# Antibody mutations against an Actinomycetota nucleotidyltransferase

The target, a nucleotidyltransferase from Actinomycetota (possibly one domain): MNAPRPALVEQGFDGAPRVVNRQLVAVVREEWRVVDRWWTEEPVDRRYFDVVLESGQNVCVYRDQEASSWFTQNA

The starting Fv, its residues marked heavy or light and numbered sequentially along each chain: VH: EVTLKESGPALVKPTQTLTLTCTFSGFSLSTSSYAVGWIRQPPGKALEWLANINSEDQKAYNPSLKNRLTISKDTSKNQVVLTMTNMDPVDTATYYCARYHGLYDTVWGQGTMVTVSS VL: DIQMTQSPSSLSASVGDRVTITCLASEDISKILAWYQQKPGKAPKLLIYAASFLKSGVPSRFSGSGSGTDYTLTISSLQPEDFATYYCQQYYSDSWTFGGGTKVEIK

The two are predicted to dock like this:
Amino acid sequence: MNAPRPALVEQGFDGAPRVVNRQLVAVVREEWRVVDRWWTEEPVDRRYFDVVLESGQNVCVYRDQEASSWFTQNA
Amino acid sequence: EVTLKESGPALVKPTQTLTLTCTFSGFSLSTSSYAVGWIRQPPGKALEWLANINSEDQKAYNPSLKNRLTISKDTSKNQVVLTMTNMDPVDTATYYCARYHGLYDTVWGQGTMVTVSS
Amino acid sequence: DIQMTQSPSSLSASVGDRVTITCLASEDISKILAWYQQKPGKAPKLLIYAASFLKSGVPSRFSGSGSGTDYTLTISSLQPEDFATYYCQQYYSDSWTFGGGTKVEIK
């Protein structure tokens, strides 16, 4: 069970993360979007990226599209 | 496999408007993060970036050419379109489209040669 | 706008030589730089991304380094297939720019 943590992310013009918590993103392995509960007061609209950082660490990051904020999450 | 193909006229007269289309296969413009750019190369000369458009329809243009360029996309046709006005013989070049996704994932078209001559 | 100054514009070298090509950015681009190889009649091929990461399938004789404004591409032992034109490109800004190119020719 992993809980999301706030993350500092710099995003490229293409919308992909370039830097996650001061580490360069060496590879974006996968990207997907989750859209749910759009009819409620707590909608979910997230874009996820499975990345490999320059350290070799694998992390999952997502952007909450409504709040324009980023989080890390380990599988 | 993602592929890109440029299409448009091979010959354009001076002052005319050039319209180039980049058509994508193996990739949908409606579903992911990306940037698509146009780059040209005059014969024997360096690569020159022209314009970008991203998945959120934000655009950027080469400042020296911005008054002549328009980039747009038609997601229903899976196409990106470049329009360049007031063509001149110095604009003779091979025109490429390229799709970028992150710093590592770049795909280029084969290019299309456009000659500007009377 | 960020300008990329690439040098040399051309060089002559023999198979087996060590070749170094440089790119200077007009401002700090934080390693958001790519190196491309282009052969006549072909689209550019990505070699190095993020200044120093080797694209999959690219031979290990290619390497990149640098930070801030100063970047280099090195070919440790030039091979016959490496005679081509090389370009750097910054992706740091929304206005992407290429260096002027370096033509590597057989001596």

All structures and outcomes here are predictions, not laboratory measurements.

## Asparagine in place of heavy Gln58, tyrosine in place of light Trp96

Heavy Gln58 rests against target Phe13, while light Trp96 has no steady partner. What do smaller side chains do?

Predicted binding is stronger, and this variant becomes the template. Both new residues touch Phe13, and heavy Leu103 reaches target Leu24. Fuller enclosure of the phenylalanine ring may explain the gain.

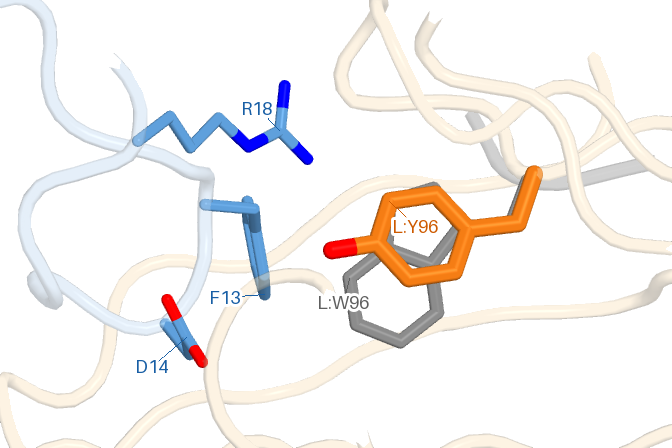
Tyrosine (orange) in place of light Trp96 (gray), with target Phe13, Asp14 and Arg18 (blue). Here and below, any dashes link polar atoms that lie close in one sampled model; some don't hold up in repeat predictions, and the text doesn't count them.

## Serine in place of heavy Thr31, aspartate in place of heavy Asn52

Heavy Thr31 hydrogen-bonds through its backbone to target Arg47, and heavy Asn52 touches target Phe13. Do such similar replacements matter?

The pair is predicted to be very damaging. Ser31 only grazes Arg47, and heavy Leu103 leaves target Leu24. Asp52 still touches Phe13, but burying charge beside a nonpolar ring is probably costly.

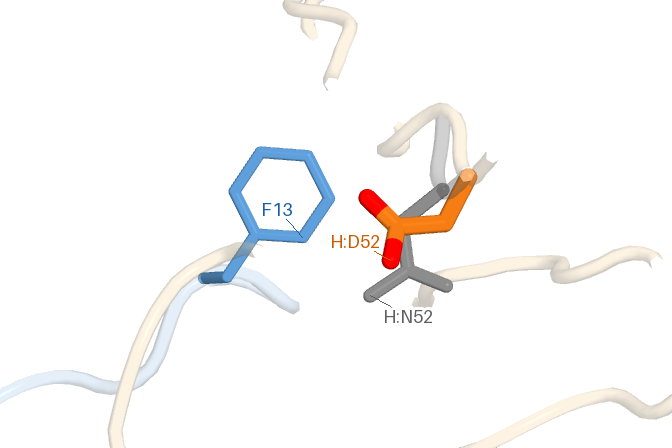
Aspartate in place of heavy Asn52, with target Phe13.

## Tryptophan in place of heavy Ala60, aspartate in place of light Tyr91

Heavy Ala60 scarcely reaches target Phe13, and the backbone of light Tyr91 bonds to target Arg18. How does this variant fare?

It is computed to be unfavorable. Asp91 keeps the bond and Trp60 meets Phe13, but heavy Ala35 and Asn52 lose that ring. Despite new contacts elsewhere, tryptophan may crowd the pocket.

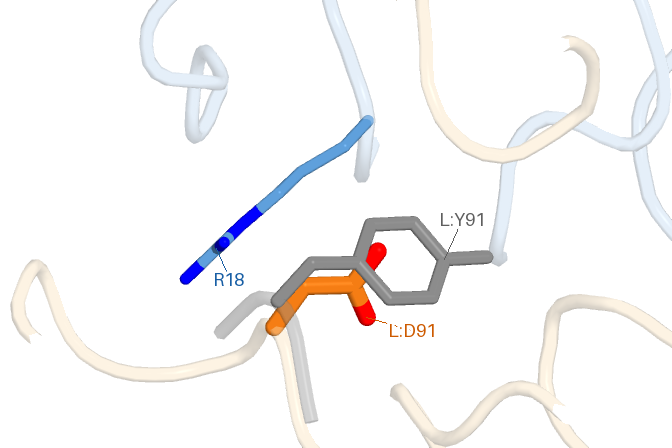
Aspartate in place of light Tyr91, with target Arg18.

## Isoleucine in place of heavy Asn52, leucine in place of light Ile32

Heavy Asn52 lies against target Phe13, and light Ile32 against target Arg18. What follows from these nonpolar replacements?

Predicted binding is much weaker. Both contacts persist, but Phe13 trades heavy Ala35 for heavy Ala60, and heavy Ser33 leaves target Gly15. A branched residue at heavy 52 may distort the fit.

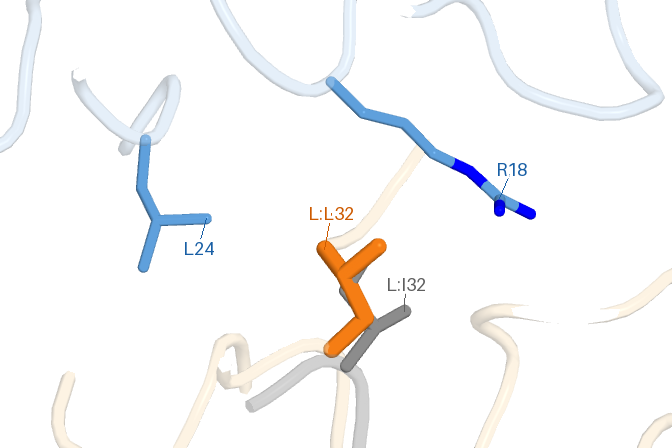
Leucine in place of light Ile32, with target Arg18 and Leu24.

## Tyrosine in place of heavy Asn54, tryptophan in place of light Ile32

Heavy Asn54 touches target Phe13 and bonds to its backbone, while light Ile32 meets target Arg18. What happens with aromatic rings here?

They are computed to be highly unfavorable. No reliable pose emerges, so overcrowding and a lost hydrogen bond are only possible explanations.

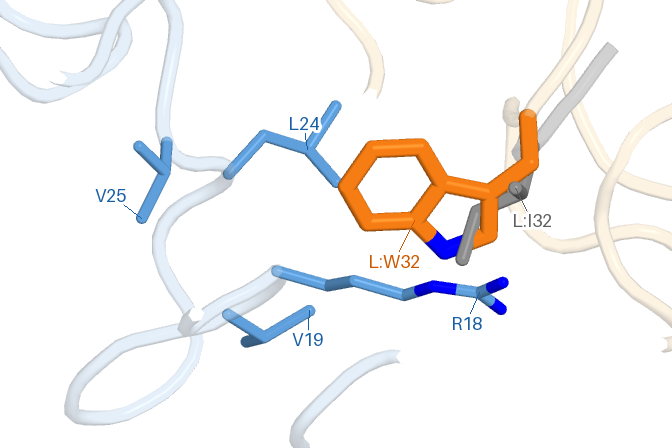
Tryptophan in place of light Ile32, with target Arg18, Val19, Leu24 and Val25.

## Lysine in place of light Ser52, alanine in place of light Tyr96

Light Ser52 has no stable contact, whereas light Tyr96 leans on target Phe13. What is the net effect?

Predicted binding weakens. Lys52 forms a salt bridge with target Glu54, but Ala96 loses Phe13. The charge pair apparently cannot repay the missing aromatic packing.

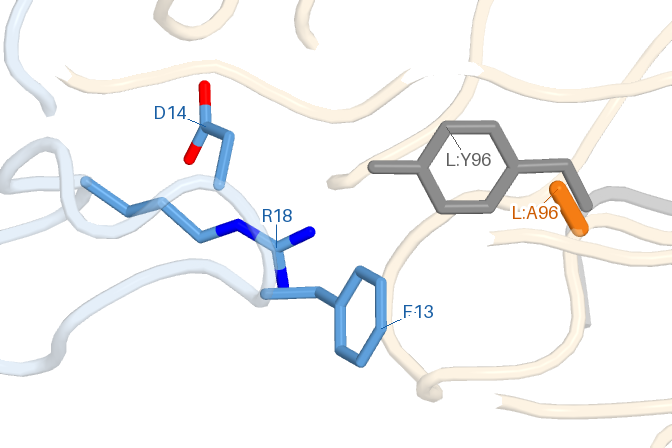
Alanine in place of light Tyr96, with target Phe13, Asp14 and Arg18.

## Glutamate in place of light Ile32, methionine in place of light Ala50

Light Ile32 contacts target Arg18, and light Ala50 grazes target Leu24. How does the prediction respond?

The mutations are predicted to be tolerated, without gain, so the template stays. Met50 packs against Leu24, and Glu32 forms a salt bridge with Arg18. However, Glu32 nears target Glu10, and light Tyr91 and Tyr92 lose their backbone bonds to Arg18, plausibly canceling the benefit.

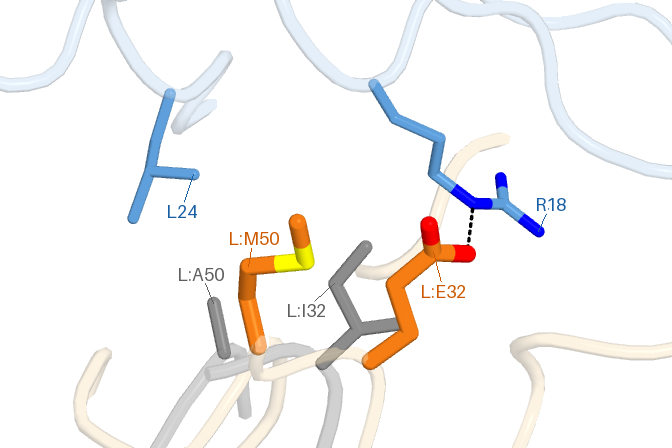
Glutamate and methionine in place of light Ile32 and Ala50, with target Arg18 and Leu24.

## Glycine in place of light Lys31, alanine in place of light Tyr96

Light Lys31 sits against target Leu24, and light Tyr96 against target Phe13. What does trimming both do?

This is predicted to be severely damaging. Neither replacement holds a steady contact, and heavy Leu103 also leaves Leu24. Uncovering two hydrophobic patches is the likely cost.

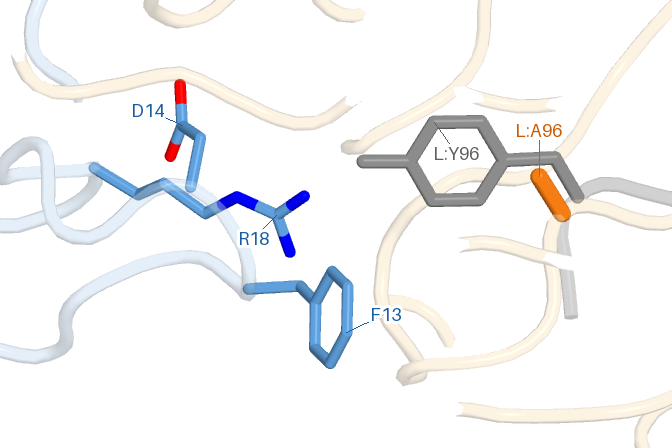
Alanine in place of light Tyr96, with target Phe13, Asp14 and Arg18.

## Glutamate in place of heavy Ser33, phenylalanine in place of light Tyr96

Heavy Ser33 touches target Gly15 and Ala16 and bonds to target Glu31 through backbone and hydroxyl. Light Tyr96 meets target Phe13. How do the replacements compare?

Predicted binding is weaker. Phe96 retains Phe13, and Glu33 gains a salt bridge with target Arg47 but loses the side-chain bond to Glu31. Heavy Tyr104 also loses its bond to target Val28. These losses may outweigh the bridge.

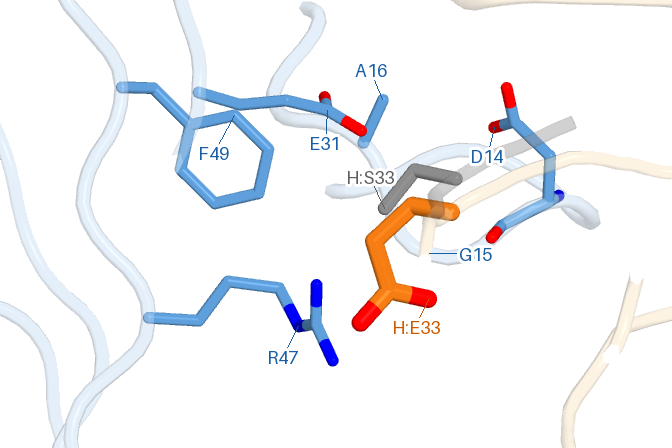
Glutamate in place of heavy Ser33, with target Gly15, Glu31, Arg47 and Phe49.

## Asparagine in place of heavy Tyr104, leucine in place of light Tyr91

Heavy Tyr104 covers target Val27 and Val28, bonding to the latter's backbone. The backbone of light Tyr91 bonds to target Arg18. What happens without these rings?

The variant is predicted to be advantageous and becomes the template. Both bonds and the Val27 contact survive, suggesting neither ring is essential. Heavy Glu56 pairs with target Arg63, and Arg18 bonds to light Tyr96 instead of light Tyr92. Neither mutation can be credited alone.

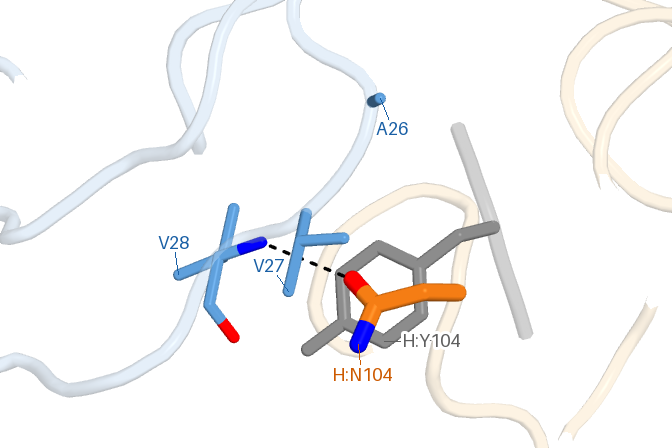
Asparagine in place of heavy Tyr104, with target Ala26, Val27 and Val28.

## Aspartate in place of heavy Ser33, phenylalanine in place of heavy Tyr100

Heavy Ser33 now touches target Gly15 and Phe49 while bonding to target Glu31. Heavy Tyr100 skims target Asp14. Do their hydroxyls matter?

The pair is computed to be unfavorable. Phe100 remains peripheral. Asp33 pairs with target Arg47 but loses its bonds to Glu31, which probably repels it. The salt bridge from heavy Glu56 also disappears.

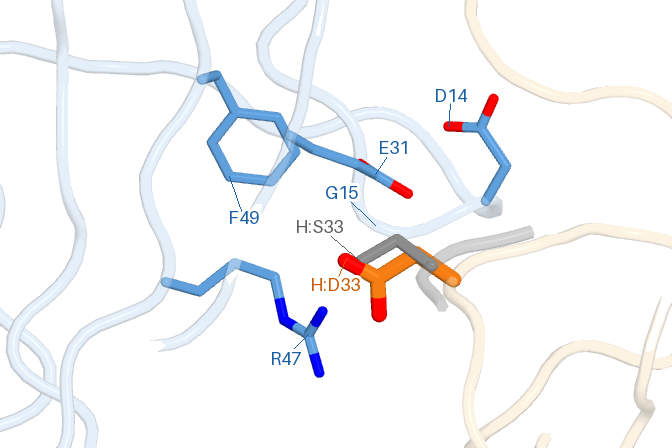
Aspartate in place of heavy Ser33, with target Gly15, Glu31, Arg47 and Phe49.

## Proline in place of heavy Gly102, methionine in place of light Ser30

The backbone of heavy Gly102 bonds to target Asp14, and light Ser30 brushes target Leu24. What do these mutations bring?

Much weaker binding is predicted. Met30 stays marginal, while Pro102, lacking an amide hydrogen, touches Asp14 without bonding. Heavy Tyr34 and His101 lose their bonds to target Asp14 and Glu31, suggesting wider loop distortion.

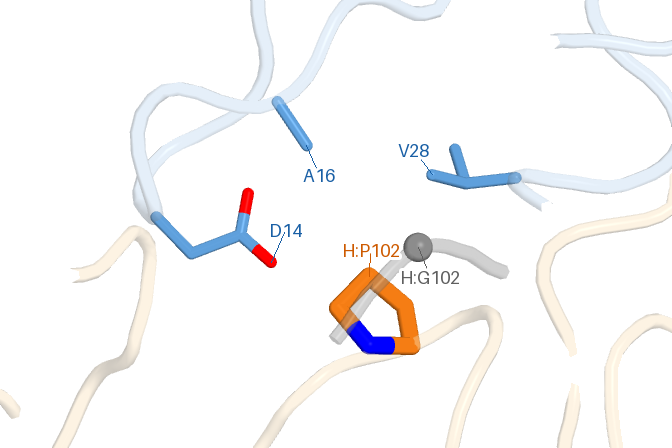
Proline in place of heavy Gly102, with target Asp14, Ala16 and Val28.

## Threonine in place of heavy Ser33, glutamine in place of heavy Asn58

Heavy Ser33 bonds to target Glu31, and heavy Asn58 borders target Phe13. What does an extra carbon on each do?

Predicted binding is essentially unchanged, and the template stands. Thr33 preserves the Glu31 bonds, presumably helped by its hydroxyl. Gln58 still touches Phe13, hinting that light Tyr96 mattered more in the first variant.

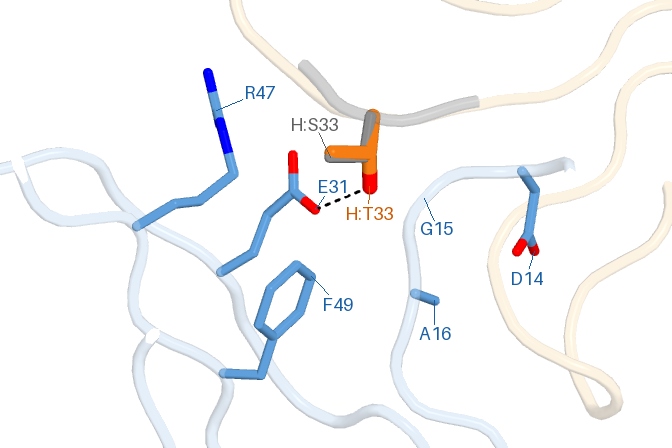
Threonine in place of heavy Ser33, with target Gly15, Glu31 and Arg47.

## Glutamine in place of heavy Ile53, tyrosine in place of heavy Leu103

Heavy Ile53 hardly meets target Phe13, while heavy Leu103 rests on target Arg18. How does this pair perform?

It is computed to be strongly unfavorable. Gln53 stays marginal, and Tyr103 bonds to Arg18's backbone and reaches target Leu24 and Val25. Arg18 exchanges light Tyr96 for light Tyr92. These contacts do not explain the drop; perhaps Ile53 supports its own loop.

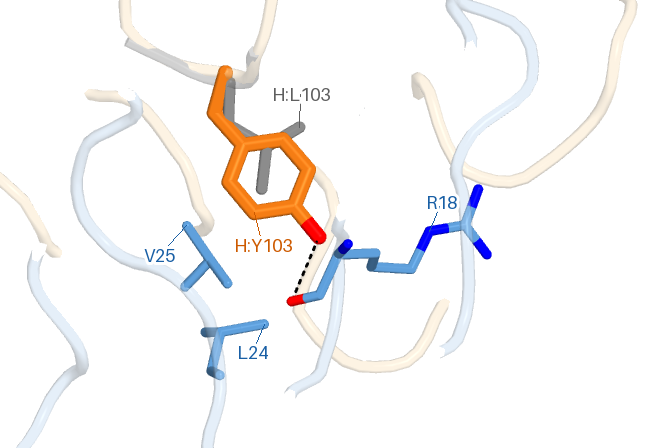
Tyrosine in place of heavy Leu103, with target Arg18, Leu24 and Val25.

## Arginine in place of heavy Ser32, tryptophan in place of heavy Asn58

Heavy Ser32 grazes target Glu31 and Arg47, and heavy Asn58 touches target Phe13. What does added bulk do?

It is predicted to be tolerated but no better, so the template remains. Arg32 lies against Glu31 and Trp58 against Phe13, suggesting room at both positions.

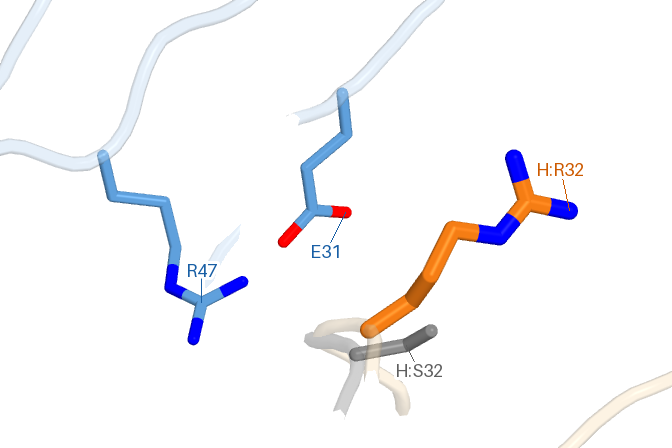
Arginine in place of heavy Ser32, with target Glu31 and Arg47.

## Valine in place of heavy Asn54, isoleucine in place of light Lys31

Heavy Asn54 bonds to the backbone of target Phe13, while light Lys31 now only brushes target Leu24 and Glu54. How do hydrophobic replacements fare?

Predicted binding is far weaker. Ile31 and light Phe53 gain contact with Leu24, but Val54 touches Phe13 without the hydrogen bond, a likely source of the penalty.

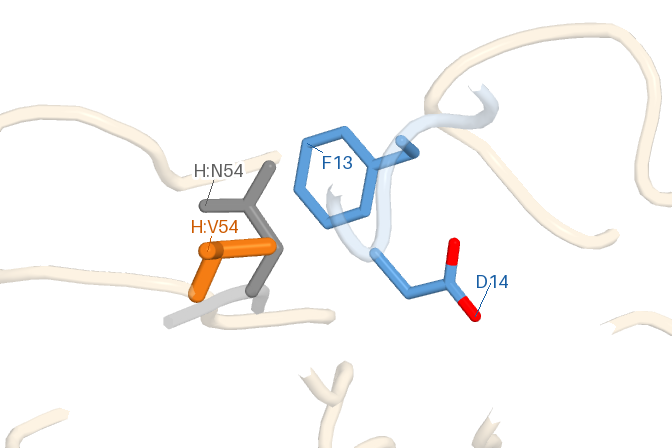
Valine in place of heavy Asn54, with target Phe13 and Asp14.

## Valine in place of heavy Asn52, tyrosine in place of light Asp94

Heavy Asn52 and light Asp94 both flank target Phe13. What comes of a less polar lining?

The variant is predicted to be damaging. Both replacements touch Phe13, but heavy Ser33 leaves target Gly15, and target Arg18 trades light Tyr96 for light Tyr92. Valine may fit less well than asparagine's flat, neutral amide.

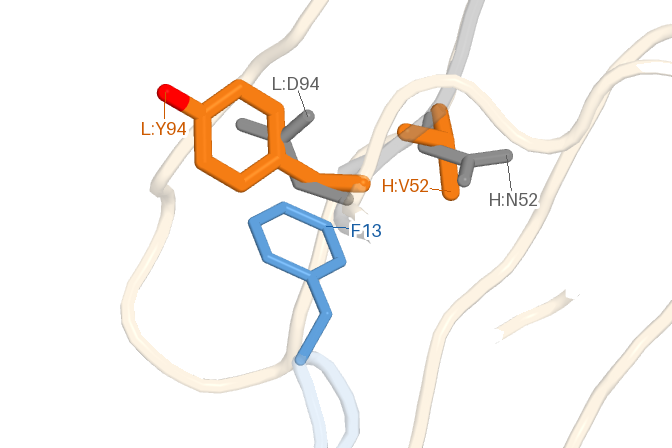
Valine and tyrosine in place of heavy Asn52 and light Asp94, with target Phe13.

## What the predictions favor

The best design carries heavy Asn58 and Asn104 with light Leu91 and Tyr96. Its interface is confidently modeled, and predicted binding is far stronger than at the start.

Its sequence: VH: EVTLKESGPALVKPTQTLTLTCTFSGFSLSTSSYAVGWIRQPPGKALEWLANINSEDNKAYNPSLKNRLTISKDTSKNQVVLTMTNMDPVDTATYYCARYHGLNDTVWGQGTMVTVSS VL: DIQMTQSPSSLSASVGDRVTITCLASEDISKILAWYQQKPGKAPKLLIYAASFLKSGVPSRFSGSGSGTDYTLTISSLQPEDFATYYCQQLYSDSYTFGGGTKVEIK

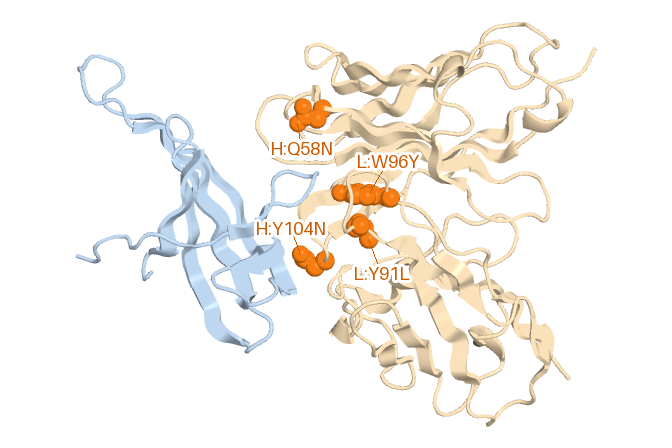
The final complex, target pale blue and binder pale orange, with mutated side chains as orange spheres.

Because mutations come in pairs, preferences at single positions are inferences. The predictions favor surrounding target Phe13 with small heavy Ala35, neutral heavy Asn52 and Asn54, and aromatic light Tyr96, while heavy 58 accepts varied sizes.

They also favor preserving hydrogen bonds: a small hydroxyl side chain at heavy 33 for target Glu31, the backbones of heavy Tyr34 and Gly102 for target Asp14, a polar side chain at heavy 104 for target Val28, and light Tyr96 and the light Leu91 backbone for target Arg18.

They disfavor acids at heavy 33, charge or branching at heavy 52, replacing heavy Asn54, proline at heavy 102 and alanine at light 96. Extra salt bridges or bulk do not appear to help when they displace existing contacts.